The target is a DUF5680 domain-containing protein from Thermoplasmatales.

Target sequence: MGEEDLIDFVVKAKKETYASGKGKTSVRIPGSKEMHYAEGHYEYVDVYFGDLAFNGIETVFDACKPVWGMVYSGAVLEDYQDVGALYSFLKKCLSLVQREAPFRGPKYCDQGVYIYGNDFSGDINHFIGYEHIDIDGETVYELHYSGGEIL

Starting minibinder: MSSSSGSRESRRRRRRRFAREVMRFVYRTLDARGGGFTPRQIQLLALLREAAKRGDDAAIARLVAELVS

Predicted starting complex, target first:
């Protein structure tokens, strides 16, 4: 199974989960929410806790064996009040996930005063990144992430 | 009656707009190259955001020049 098949599945799973829906209460882990997507022998599960300050883990399984993962921790900062608008913009950015940036949103996205940046290094097998949303030079949202293949 | 308060606020608004345009320019320029960022570029982007926040034009110029070179 090739690296490009994994990237394609990750991108599709994130389009189907990040940008389009809310997590559902998990029956397996108290206090968490879960998103799930499956196609063929691949399964994607994203389990997270929190809302305004949150963390979680995404895992891809190949025939029930974990093969890829990403951990993340994010928060709305500066007591920014318009959380609805902020998350609406974030959802728009995450819907643009592509092969070139398969972890979160694109390297850059903007709308009005909102600027989204996604500063990452590495590749699908071993990566680290920092996504942030700034308004007029002030960071009002941030998320740190890292992950890669599970061997 | 002091107009310096209004002037200071107008300068802050101009600085925030400039900071936004600088970040937009840098990200668009780097995005055209494809792939992710090097660890050095990530450090420089963080420094640029801080320089833009404090209005340090000399630091902004140096950081932008290194980032887009």
């Amino acid at each position: 199974m090739g690296e490009e098949d994994l990237i394609d599945f990750v991108v599709k799973a994130k389009k189907e989960t990040y940008a389009s829906g809310k997590g559902k209460t998990s029956v397996r882990i108290p206090g968490s929410k879960e998103m799930h997507y499956a196609e063929g022998h691949y399964e994607y599960v994203d389990v997270y806790f929190g809302d305004l300050a949150f963390n979680g883990i995404e895992t891809v399984f190949d025939a029930c064996k974990p093969v890829w993962g990403m951990v993340y921790s994010g928060a709305v900062l500066e007591d920014y009040q318009d959380v609805g608008a902020l998350y609406s913009f974030l959802k728009k950015c995450l819907s643009l996930v592509q092969r070139e940036a398969p972890f979160r949103g694109p390297k850059y996205c903007d709308q009005g005063v909102y600027i989204y940046g996604n500063d990452f290094s590495g590749d699908i097998n071993h990566f680290i990144g920092y996504e942030h949303i700034d308004i007029d030079g002030e960071t009002v949202y941030e998320l740190h992430y890292s992950g890669g293949e599970i061997l | 009656m002091s107009s310096s308060s209004g002037s200071r606020e107008s300068r802050r608004r101009r600085r925030r707009r400039f900071a936004r345009e600088v970040m937009r320019f840098v990200y668009r320029t780097l995005d055209a190259r494809g792939g992710g960022f090097t660890p050095r570029q990530i450090q420089l982007l963080a420094l640029l955001r801080e320089a833009a926040k404090r209005g340090d034009d000399a630091a902004i110029a140096r950081l932008v020049a290194e980032l887009v070179s």

All structures and outcomes here are computed, not measured by experiment.

## Mutant 1

The binder's Arg20→Gln and Lys53→Glu replace residues that form salt bridges with the target's Asp136 and Glu138, respectively. The pair likely leaves complex formation unaffected, so the starting design remains the current lead. Gln20 still packs against target Ile115 and hydrogen-bonds to the Val113 backbone, while Glu53 merely touches Glu138. Neither bridge seems essential.

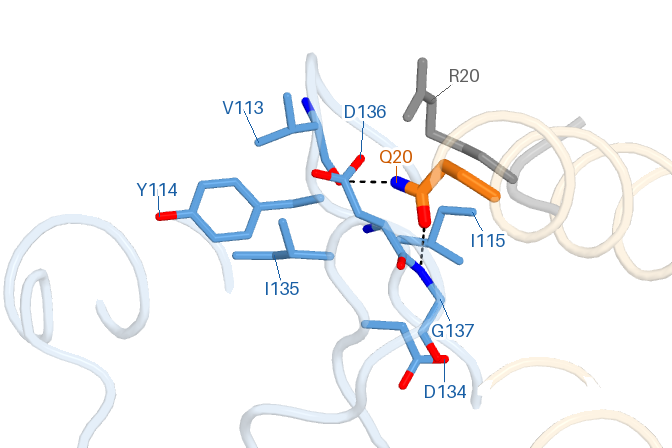
Arg20→Gln near target Val113, Ile115 and Asp136, with the old side chain gray, the new one orange and the target blue. Dashes in these pictures mark polar contacts in a single prediction; only those that persist from model to model count as bonds in the text.

## Mutant 2

Arg20→Lys comes with Phe37→Leu in the binder's loop, where the phenylalanine lies against target Lys107 and Asp119 and pairs its backbone with Phe120. The predicted verdict is strongly detrimental. No reliable complex emerges. Since position 20 has just tolerated glutamine, I suspect the lost ring.

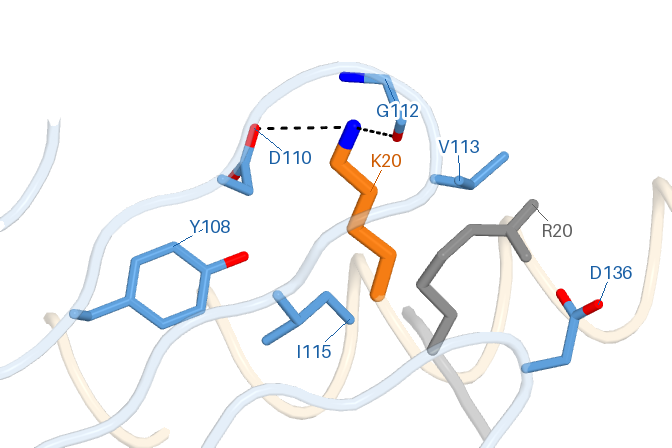
Arg20→Lys near target Ile115 and Asp136.

## Mutant 3

Phe37→Ile is combined with Gly35→Phe, at a glycine whose backbone hydrogen-bonds to target Lys107. The computed outcome is a large loss of binding. The binder cannot be placed confidently. Glycine permits backbone angles that other residues resist, so the loop may be distorted, though either replacement could be responsible.

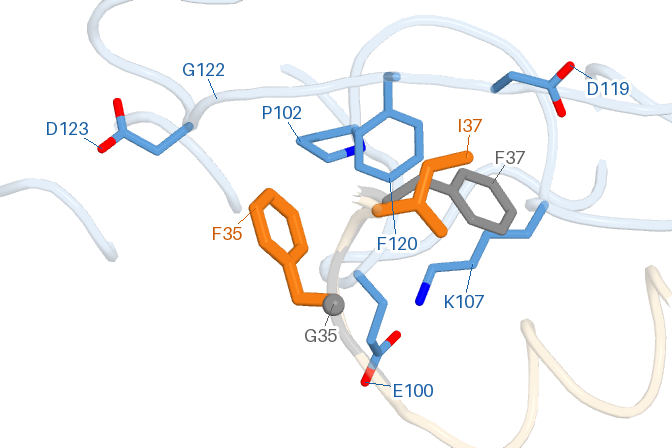
Phe37→Ile and Gly35→Phe near target Lys107, Asp119 and Phe120.

## Mutant 4

Arg13→Ala and Arg54→Gln alter helical residues with no lasting target contact. Carrying both, the binder is predicted to match the current lead. The new residues also stay clear of the target, which probably explains the indifference.

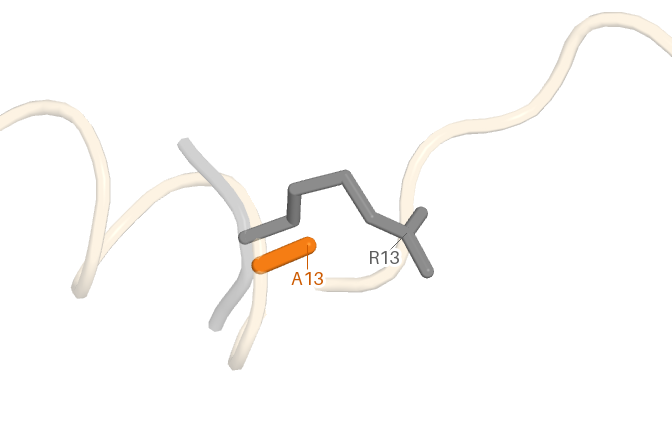
Arg13→Ala, with no target residue close enough to draw.

## Mutant 5

Phe37→Glu swaps the ring beside target Lys107 for an acid, and Glu50→Ala lies outside the contacts. Together they likely disfavor complex formation. Glu37 keeps the backbone pairing and forms a salt bridge with Lys107, while the binder's Asp31 loses its own. Trading one bridge for another may not repay the lost packing.

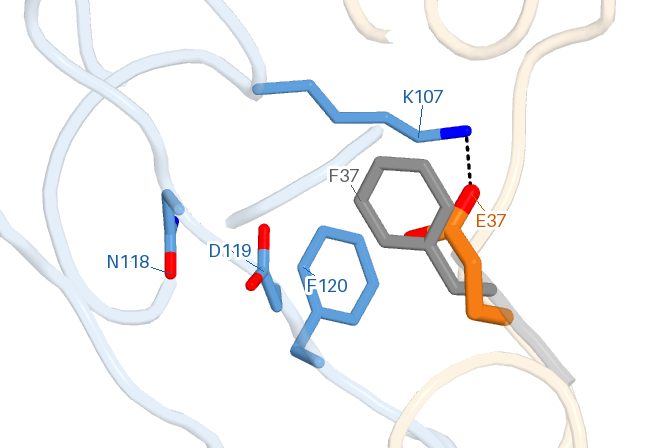
Phe37→Glu near target Lys107, Asp119 and Phe120.

## Mutant 6

Gly35→Ala accompanies Tyr27→Phe in the first helix, where the tyrosine packs against target Tyr108 and Gly117 and hydrogen-bonds to Asp119 and His132. The modelled verdict is severely detrimental. No dependable binding mode remains. Both the missing hydroxyl and a less flexible loop are plausible causes.

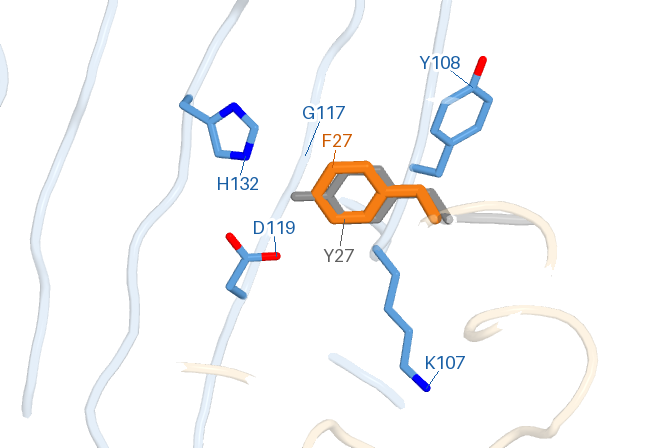
Tyr27→Phe among target Tyr108, Gly117, Asp119 and His132.

## Mutant 7

Arg20→Asn, Arg28→His and Arg49→His remove arginines that bridge to target Asp136, Asp110 and Asp119, respectively, and Phe37→Asn removes the loop's ring. The predicted result is a large loss of binding. The model settles on no convincing complex, perhaps because these shorter, mostly neutral side chains serve an acidic surface poorly.

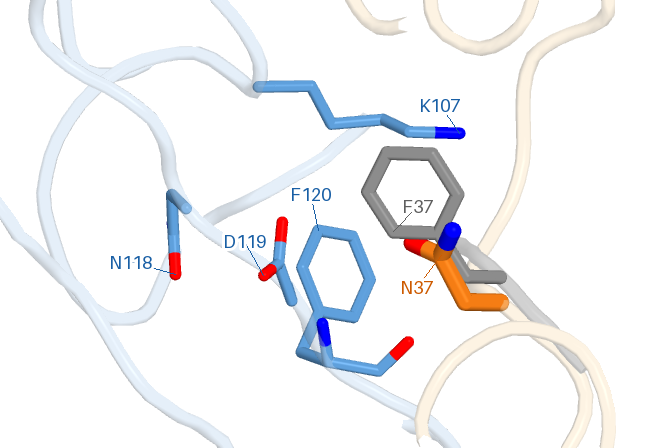
Phe37→Asn near target Lys107, Asp119 and Phe120.

## Mutant 8

Gly36→Ser changes a loop residue that only grazes target Phe120, and Ile42→Val trims a second-helix residue resting on Asp119 and Phe120. With these, the binder is predicted to bind much more strongly, and this mutant becomes the current lead. Ser36 packs against target Phe120 and Ser121 and hydrogen-bonds to the Gly122 backbone, while Val42 retains Asp119. The serine plausibly fastens the loop, although its effect is not separated from the valine's.

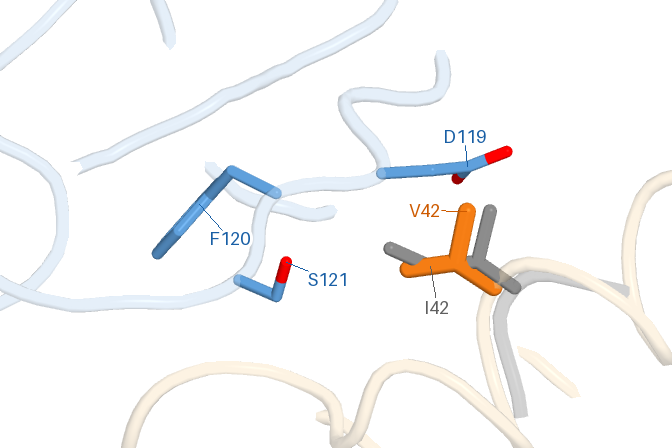
Ile42→Val near target Asp119, Phe120 and Ser121.

## Mutant 9

Ser36→Gly removes that serine, Phe37→Tyr extends the ring now touching target Lys107, Asp119 and Phe120, and Gln43→Leu and Leu44→Asn alter residues without steady target contacts. The set likely disfavors complex formation strongly. Gly36 loses the bond to Gly122, and Tyr37 no longer packs against Phe120. This fits a role for the serine, though Asn44 could also unsettle the binder's fold.

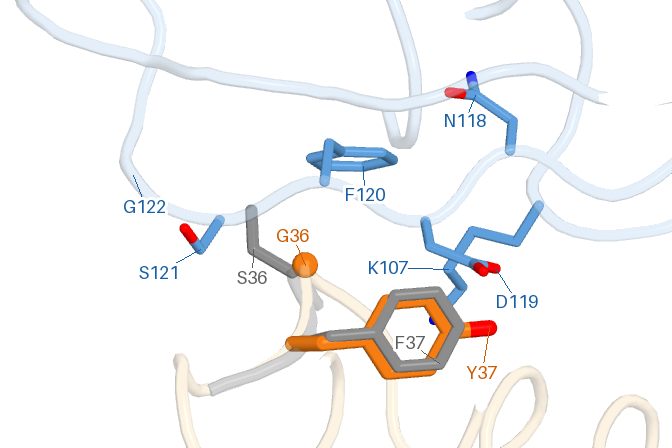
Phe37→Tyr and Ser36→Gly near target Phe120, Ser121 and Gly122.

## Mutant 10

Arg24→His alters the partner of target Tyr108 and Asp110, Asp31→Asn a neighbor of Lys107, Arg49→Tyr a hydrogen-bond partner of His132, and Phe37→Trp the loop's ring. The computed verdict is heavily detrimental. No trustworthy arrangement is found. Tryptophan may be too bulky, but the lost arginines could matter as much.

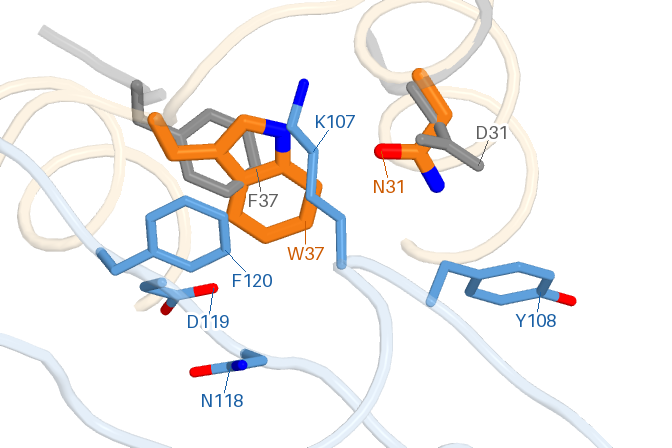
Phe37→Trp and Asp31→Asn, overlaid on the current lead's pose, near target Lys107, Tyr108 and Phe120.

## Mutant 11

Arg24→Met removes the charge facing target Asp110. Asp31→Tyr and Gly35→Glu enlarge residues touching Lys107, and Ser36→Leu replaces the partner of Gly122. The expected outcome is a major loss of binding. The complex is too uncertain to read, though crowding around the loop would be a reasonable explanation.

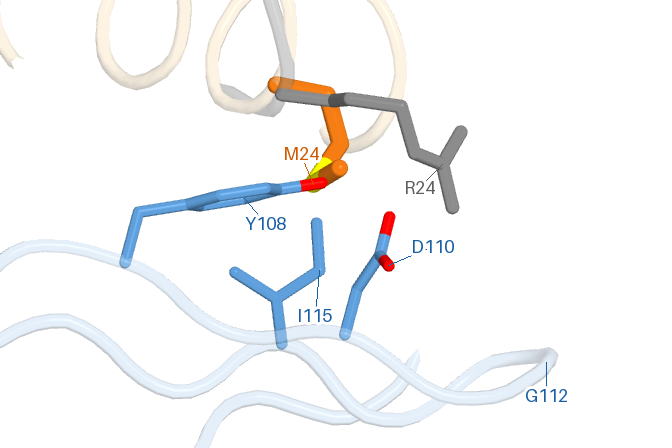
Arg24→Met, overlaid on the current lead's pose, near target Tyr108, Asp110 and Ile115.

## Mutant 12

Arg16→Leu removes a salt bridge to target Asp136, and Leu30→Lys changes a residue that brushes Lys107. Tyr27→Glu and Phe37→His alter the rings flanking target Asp119. This binder's predicted interaction is far weaker than the current lead's. It has no credible docked position. Glu27 might be repelled by Asp119, but it is only one suspect.

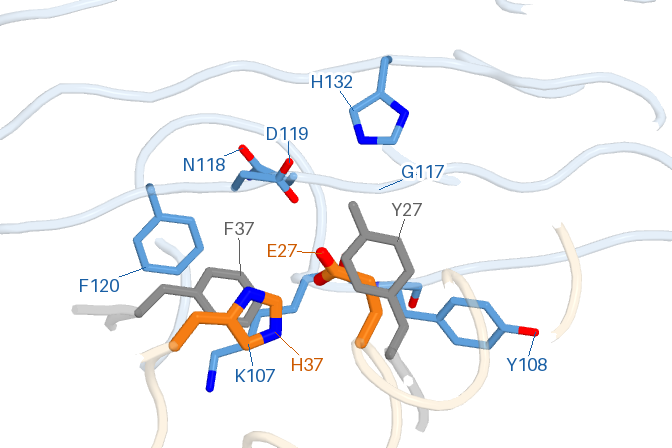
Tyr27→Glu and Phe37→His, overlaid on the current lead's pose, near target Lys107, Asp119 and His132.

## Mutant 13

Phe37→Tyr returns beside target Lys107, Asp119 and Phe120, now with Asp57→Asn in the third helix, off the interface. The pair likely disfavors complex formation. Tyr37 keeps the backbone pairing but loses its packing on Phe120, and the binder's Ser36 slips off Ser121. The loop may sit less snugly, though which replacement causes this is unclear.

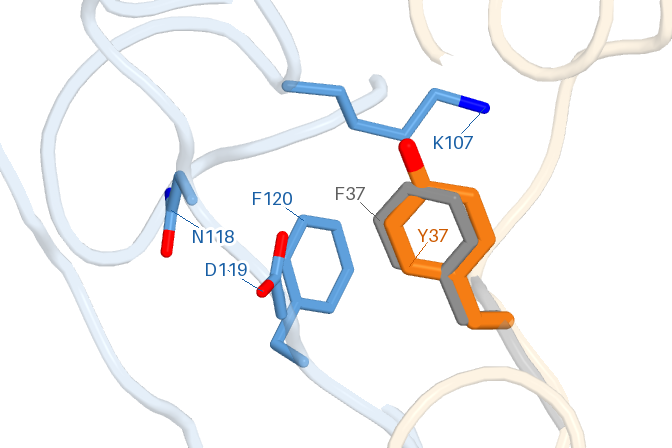
Phe37→Tyr near target Lys107, Asn118, Asp119 and Phe120.

## Mutant 14

Arg16→Gln and Arg20→Val replace the arginines bridging to target Asp136. Ser36→Ile changes the partner of Gly122, and Lys53→His a residue now hydrogen-bonded to Thr139. The predicted verdict is strongly detrimental. Gln16 and Val20 still touch Asp136, but both bridges and both hydrogen bonds are gone. Packing alone apparently cannot cover these combined polar losses.

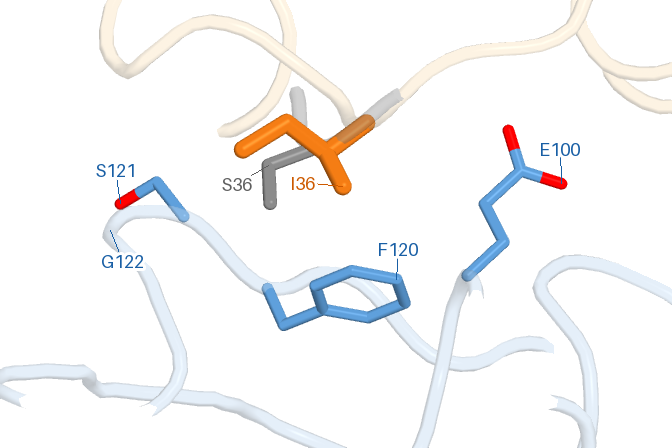
Ser36→Ile near target Phe120, Ser121 and Gly122.

## Mutant 15

Phe37→Tyr is paired with Asp31→Ala, both at residues lying against target Lys107. The computed outcome is no real change in binding, and the current lead stays. Ala31 makes only light contact, while Tyr37 preserves the phenylalanine's contacts, including Phe120. Tyrosine therefore seems acceptable in some company, and the acid dispensable.

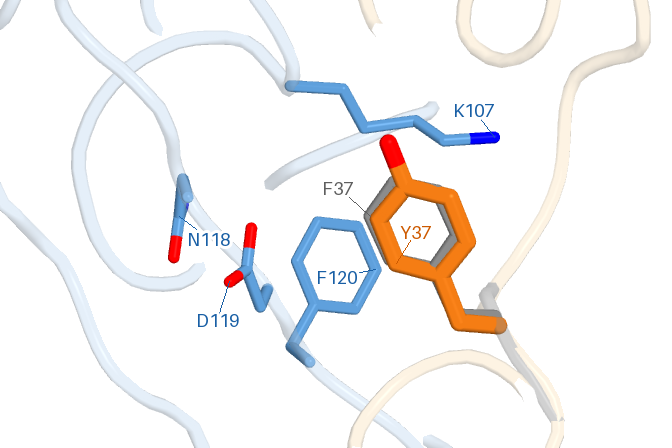
Phe37→Tyr beside target Lys107, Asp119 and Phe120.

## Mutant 16

Asp31→Ala and Phe37→Tyr are joined by Arg20→Leu, at the contact with target Ile115 and Asp136, and Met23→Leu, at a residue skimming Ile115. So equipped, the binder is predicted to bind more strongly, and it becomes the current lead. Leu20 packs against target Asp136 and Gly137, the binder's Arg16 gains a hydrogen bond to the Asp136 backbone, and Leu23 makes no steady contact. Comparison with the previous mutant points to one or both leucines, perhaps through better seating of the helix.

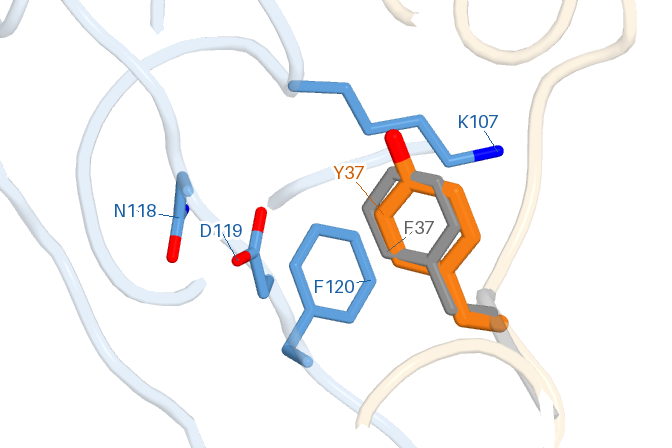
Phe37→Tyr with target Lys107, Asn118, Asp119 and Phe120.

## Mutant 17

Arg28→Lys shortens a residue that packs on target Tyr108 and bridges to Asp110, and Ala31→Leu enlarges one resting on Lys107. These likely disfavor complex formation strongly. Lys28 keeps Tyr108 but loses the bridge, Leu31 makes only glancing contacts, and the binder's Gly34 loses its bond to Lys107. Lysine's shorter reach or leucine's bulk may shift the helix.

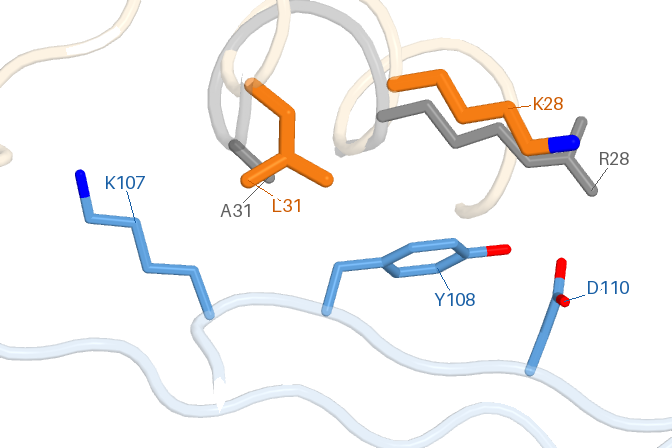
Arg28→Lys and Ala31→Leu near target Lys107, Tyr108 and Asp110.

## The final design

Mutant 16 is the best overall, with a confidently modelled interface and much better predicted binding than the start. It carries Arg20→Leu, Met23→Leu, Asp31→Ala, Gly36→Ser, Phe37→Tyr and Ile42→Val.

Final sequence: MSSSSGSRESRRRRRRRFALEVLRFVYRTLAARGGSYTPRQVQLLALLREAAKRGDDAAIARLVAELVS

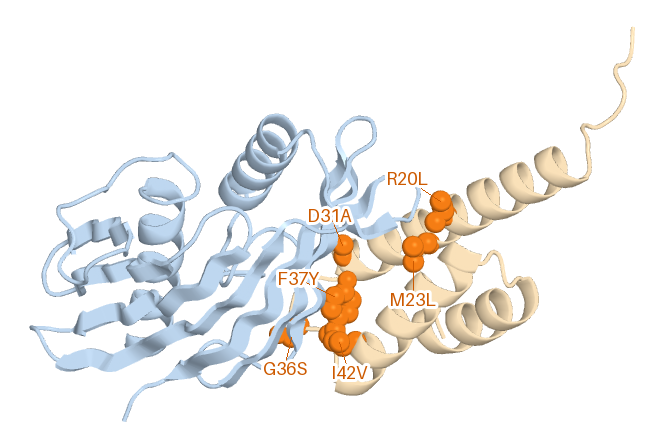
The final complex, with the target pale blue, the binder pale orange and the side chains that differ from the start as orange spheres.

## What the target wants

The predictions favor a binder loop fitted against target Lys107 and Phe120 through Gly122. That means glycines at binder positions 34 and 35 for backbone hydrogen bonds, serine at 36, and phenylalanine or tyrosine at 37, with valine nearby at 42.

On the helices, they favor Tyr27 hydrogen-bonding to target Asp119 and His132, and arginines at 16, 28 and 49, which in the final model bridge to Glu138, Asp110 and Asp119, respectively. The binder's Arg24 packs against target Ile115. Position 20 needs no charge and does well as leucine alongside Leu23, while alanine suffices at 31.

The replacements to avoid are those at Tyr27 or Gly35, bulky residues at 31 or 36, other side chains at 37, and the loss of several interface arginines at once. All were tested in combination, so the predictions argue against those mutants more firmly than against any single replacement.